# Tuning a minibinder against a Bradyrhizobium peptidase M41 domain-containing protein

Target sequence: MSYSRSTAVHEAGHAVQAWALGVSVGALWVGTDGAGGGTKIGPNTHLTLLEQVAIWLSGAVAQEVFNCPGHDLSSFRDNVGVMELLEDHGVSEETEGPALRARASDLAAKTLTTHQAKVMAIADHLEQNGRLEASGFESLMRTP

Starting binder sequence: MKKKNIKRFMKWYKALQIAFEIVVEFLEKNDGKEFNEDEREELADMLEIMIRLAKRLIKILEKE

The binder's two helices lay against a helical stretch of the target, with hydrophobic L73, F76, V80 and M83 beside charged R77, E84, E87 and D88. Target loops around T32–G36 and E93–E94 flanked it.

All structures and effects on binding here were computed, not measured. Each mutant was built on and compared with the incumbent, the best binder so far, and its replacements were kept only where stated.

## W12->R/N36->H/I49->Q

Predicted affinity was far lower, and the model found no reliable pose. Binder W12 had covered target M83, E84 and E87, while I49 lay against target R77 and V80. Making both polar probably removed useful hydrophobic packing.

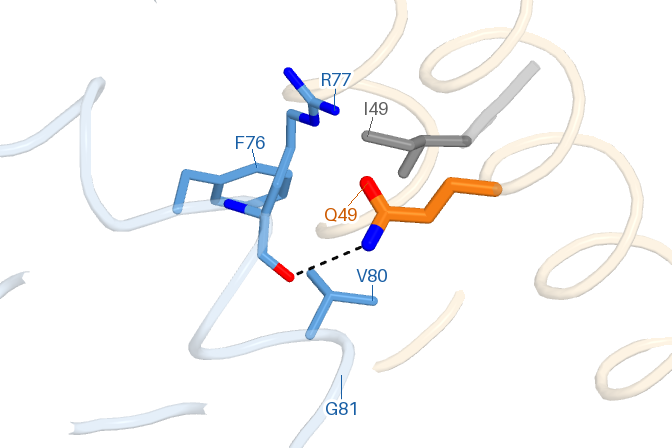
I49->Q near target F76, R77 and V80, with the old side chain gray, the new one orange and target residues blue. Only one of the repeated predictions is pictured each time, with dashes for its possible hydrogen bonds; the description keeps to bonds found in a majority of the models.

## A15->Y/E42->D/M46->L/R52->K

This mutant was much less likely to bind, by the model. Binder Y15 reached target F76, M83 and N79, but L46 traded F76 for L73, and the shorter D42 lost the salt bridge to target R77. The tyrosine's added contacts evidently did not compensate.

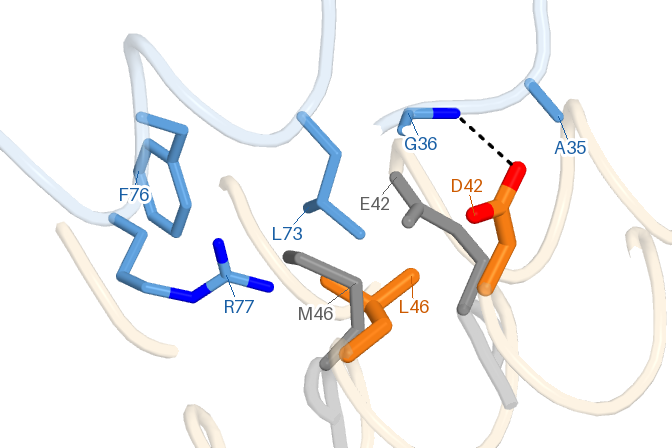
E42->D and M46->L with target A35, G36, L73, F76 and R77.

## K11->S/D45->Y/R52->Q

These replacements were predicted to be harmful. They removed the binder's salt bridges from K11 to target E87, D45 to R77, and R52 to E84. Y45 still leaned on R77 and Q52 hydrogen-bonded to E84, but neither offered an opposite charge, which may explain the loss.

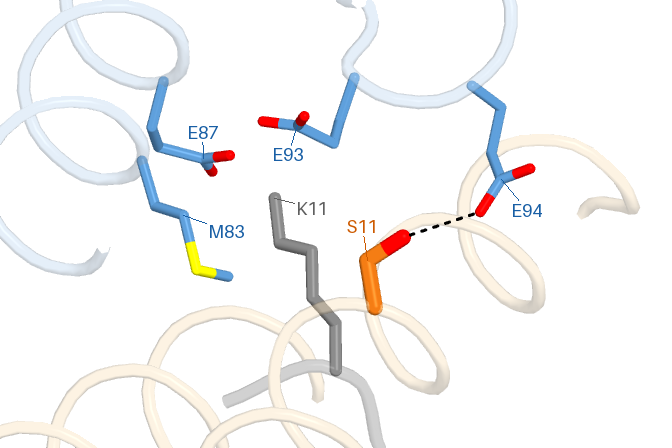
K11->S with target M83, E87, E93 and E94.

## W12->F/L43->V/R56->Y

Predicted affinity rose, and this mutant became the incumbent. Binder R56 had formed salt bridges with target E84 and D88. Y56 instead lay across E84, E87 and D88 and hydrogen-bonded to D88, suggesting that a ring with a hydroxyl suited this acidic patch. The smaller F12 still covered target M83 and E87, while position 43 stayed off the interface.

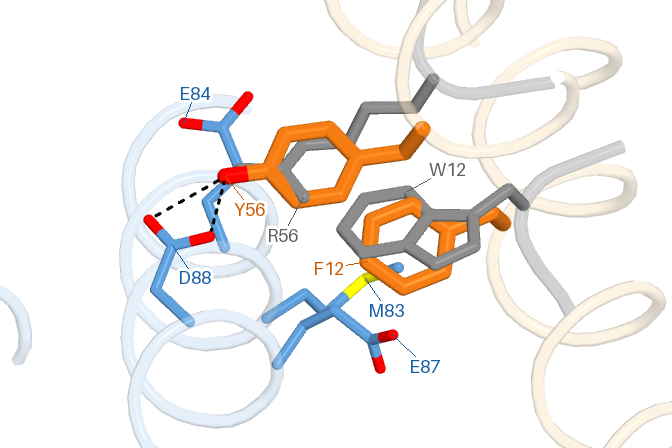
R56->Y and W12->F with target M83, E84, E87 and D88.

## K7->Y/K11->V/A15->I/D45->Q

The model predicted strong destabilization of the complex. Binder Y7 lost lysine's salt bridge to target E94, and V11 only grazed target M83. I15 added contact with target F76, though a branched side chain may have crowded the space between the helices.

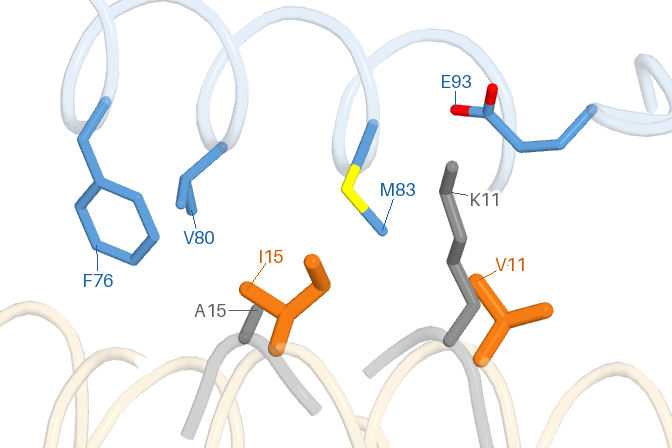
A15->I and K11->V with target F76, V80, M83 and E93.

## K11->Q/F12->Y/A19->Q/I49->L

This set was predicted to be very harmful, leaving no trustworthy pose. Binder A19 had sat against target F76, where a longer, polar glutamine may have fitted poorly. The other replacements also altered interface residues, so the cause remained open.

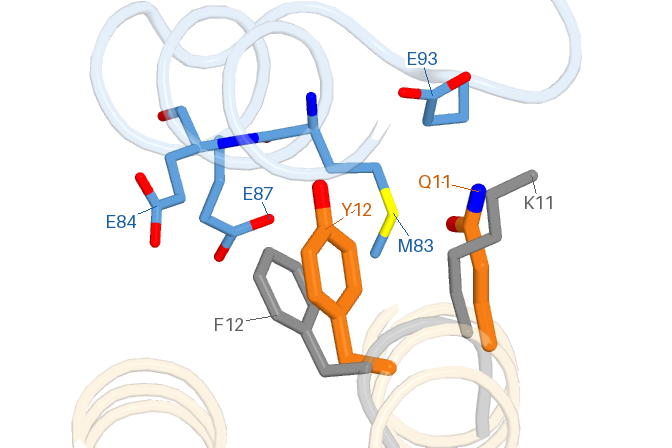
F12->Y and K11->Q, overlaid on the incumbent's pose, with target M83, E84, E87 and E93.

## I22->M/E34->R/E42->D

Predicted affinity was about unchanged, so the incumbent stayed. Binder M22 kept target L73 and F76 and added D72. D42 held the hydrogen bond to target G36's backbone but exchanged the R77 salt bridge for contact with A35 and L73. Binder position 34 made no lasting contact.

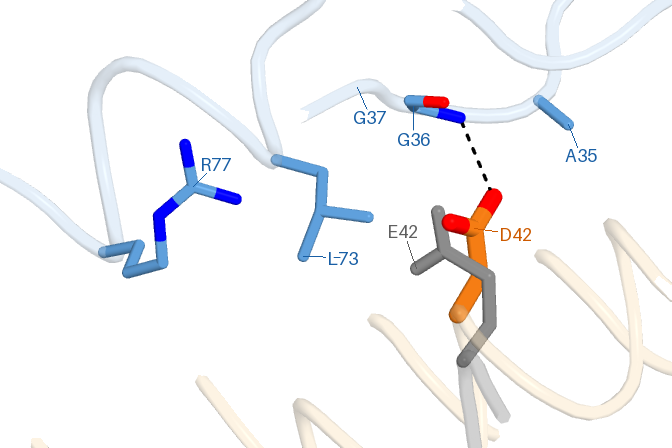
E42->D with target A35, G36, L73 and R77.

## R8->M/A15->L/A19->R

By the model, binding became far less likely, and no dependable pose emerged. Methionine could not replace binder R8's salt bridge to target E87. The two alanines had faced target M83 and F76, where larger side chains may have held the helices apart.

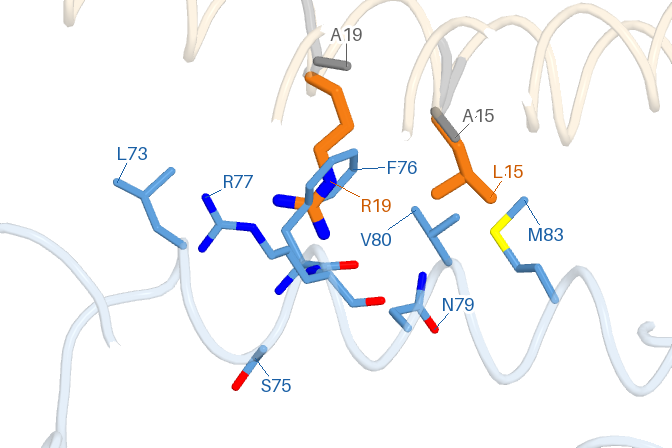
A19->R and A15->L, overlaid on the incumbent's pose, near target F76, V80 and M83.

## F12->Y/A15->I/E42->L/R52->L

Predicted affinity fell sharply, and the binder's placement became uncertain. The leucines removed the charges that had paired binder E42 with target R77 and binder R52 with target E84. Leucine's side chain also could not hydrogen-bond to target G36.

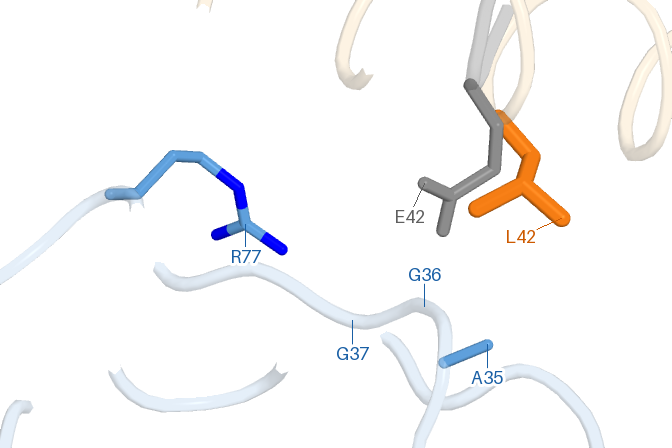
E42->L with target A35, G36, G37 and R77.

## R8->V/F12->W/A15->V/Y56->R

This combination was predicted to destabilize the complex. Restoring binder W12 and R56 recovered their original contacts but gave up tyrosine's spread across target E84, E87 and D88. V8 lost the salt bridge to target E87, and although binder K11 took it over, K7 left target E94. V15 added contact with target F76.

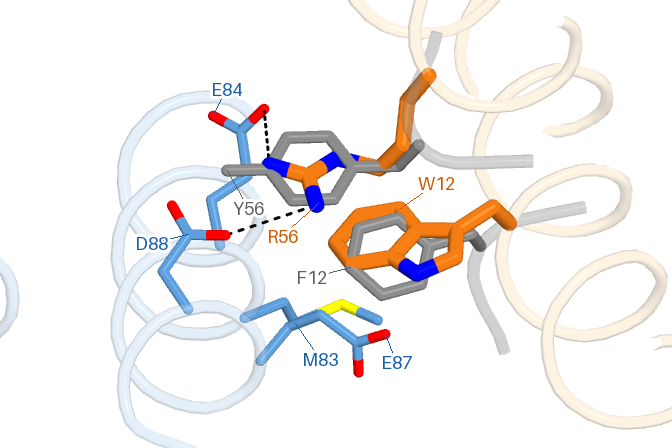
Y56->R and F12->W with target M83, E84, E87 and D88.

## K11->L/I18->T/E42->D/L53->S

Together these were predicted to be helpful, and the mutant became the incumbent. Here binder D42 combined the hydrogen bond to target G36, contact with L73 and the R77 salt bridge. L11 kept target E93 but left M83, and T18 stayed on F76. S53 gave up target V80, while binder I49 gained F76. The helices may have seated better, though D42 had also appeared without benefit and could not be credited alone.

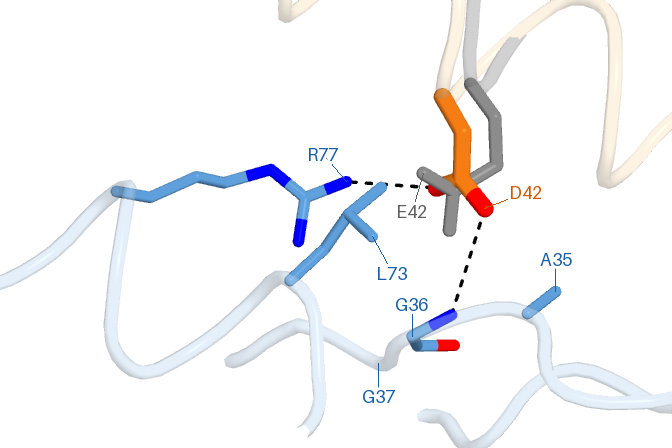
E42->D with target A35, G36, L73 and R77.

## I6->L/K7->R/I22->F

The model rated this mutant harmless but no better, and it was not kept. Binder R7 preserved the salt bridge to target E94, and position 6 stayed off the interface. F22 retained target L73 and F76 and reached D72, as methionine had, suggesting room for various hydrophobic side chains.

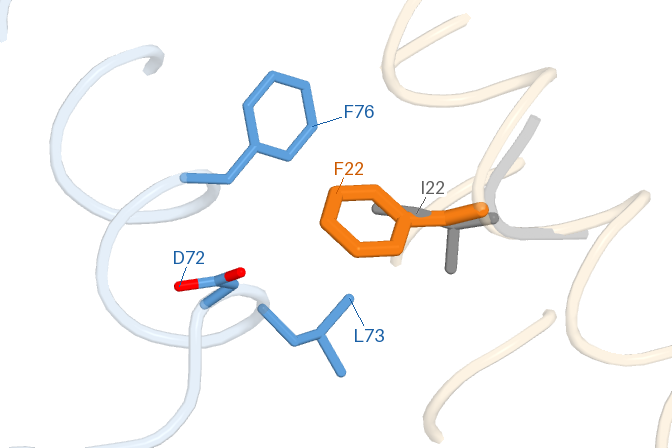
I22->F with target D72, L73 and F76.

## A15->Q/K29->R/D38->N/Y56->A

A large drop in affinity was predicted. Binder A56 lost tyrosine's hold on the acidic patch. N38 abandoned aspartate's hydrogen bonds to target T32, moving to target W29 and the V30 backbone. Q15 pressed against target F76, V80 and M83, a hydrophobic setting probably ill suited to an amide.

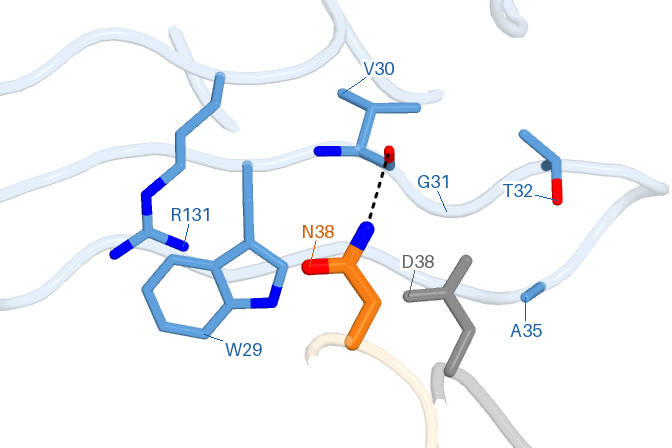
D38->N with target W29, V30, T32 and A35.

## A15->V/F26->I/M46->Q

The complex was predicted to be much less stable, with no convincing pose. Binder F26 and M46 had both covered target L73, and M46 also F76. Shrinking one and making the other polar probably weakened that cluster, while valine added bulk at position 15.

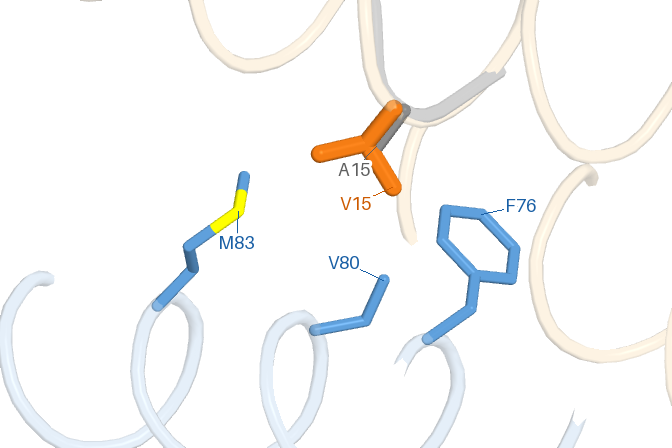
A15->V, overlaid on the incumbent's pose, with target F76, V80 and M83.

## R8->G/A15->L/K29->M/Y56->D

This mutant was far less likely to bind, by the model, which could not place it reliably. Binder D56 would have brought negative charge toward target E84, E87 and D88, inviting repulsion. G8 removed a salt bridge to E87 and may have loosened the binder's first helix.

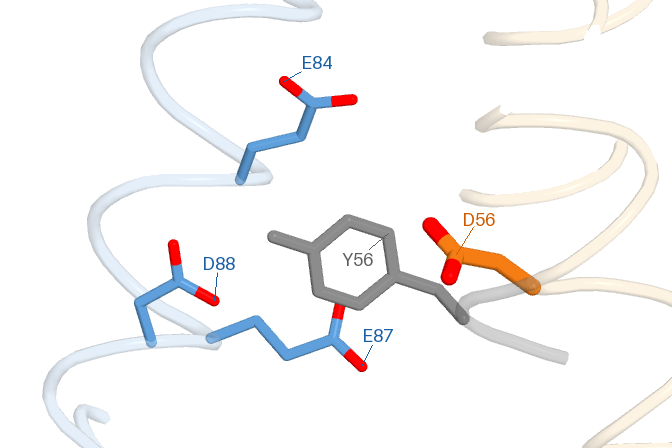
Y56->D with target E84, E87 and D88.

## K7->R/R8->I/A15->D/D38->E

The predicted effect was severely harmful, and the pose shifted. Binder R7 and I8 lost the salt bridges to target E94 and E87, and the longer E38 lost the hydrogen bonds to target T32. D15 put a charge against target F76. Since R7 had been tolerated earlier, the other replacements were likelier causes.

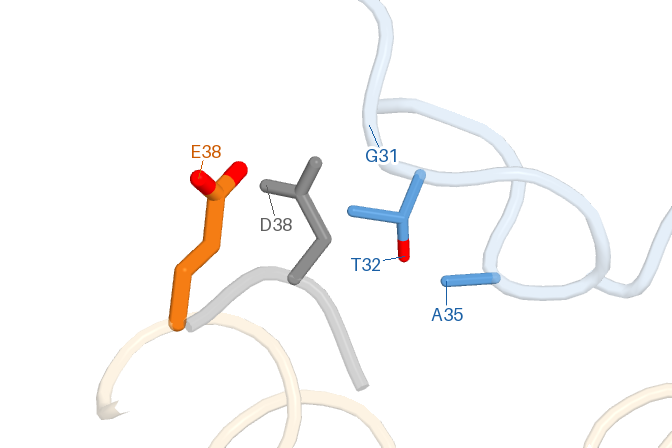
D38->E with target G31, T32 and A35.

## F12->I/T18->Y/D38->Y

Predicted affinity was much lower, and no clear pose formed. Binder I12 removed the ring covering target M83, E84 and E87, while Y18 added bulk beside target F76. Y38 probably could not reproduce aspartate's short hydrogen bonds to target T32.

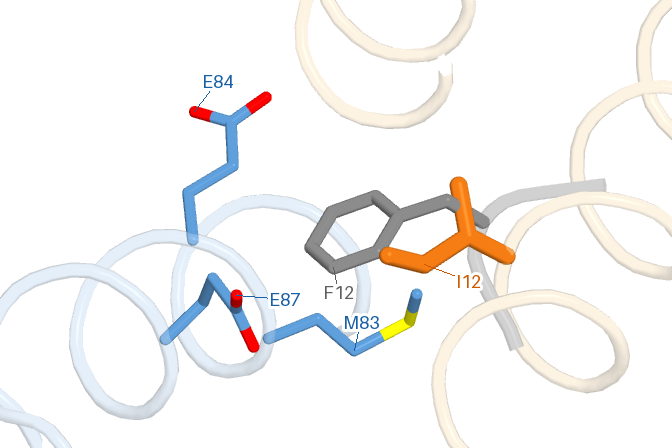
F12->I, overlaid on the incumbent's pose, with target M83, E84 and E87.

## What the predictions favor

The best design carried K11->L/W12->F/I18->T/E42->D/L43->V/L53->S/R56->Y. It had a confidently modelled interface and higher predicted affinity than the start.

Final binder sequence: MKKKNIKRFMLFYKALQTAFEIVVEFLEKNDGKEFNEDEREDVADMLEIMIRSAKYLIKILEKE

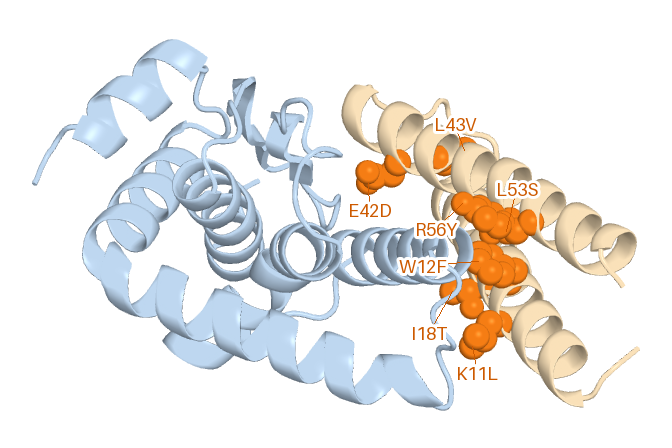
The final complex, with the target pale blue, the binder pale orange and changed side chains as orange spheres.

Because replacements always came in groups, preferences at single positions remained inferences. The predictions favored a hydrophobic core, with binder A19, I22, F26, M46 and I49 covering target L73, F76 and V80, and F12 over M83. Position 22 tolerated methionine or phenylalanine. Alanine looked safest at 15 and 19, since every mutant enlarging either lost predicted affinity, even when it added contacts.

Around that core, the model favored complementary charges: binder K7 or R7 for target E94, R8 for E87, R52 for E84, and D42 and D45 for R77. It also favored short carboxylates at the target loop, with binder D38 on T32 and D42 on G36, and tyrosine at 56 across the acidic patch. The predictions argued against making the core polar, stripping several salt bridges at once, replacing D38, or putting a tiny or acidic side chain at 56.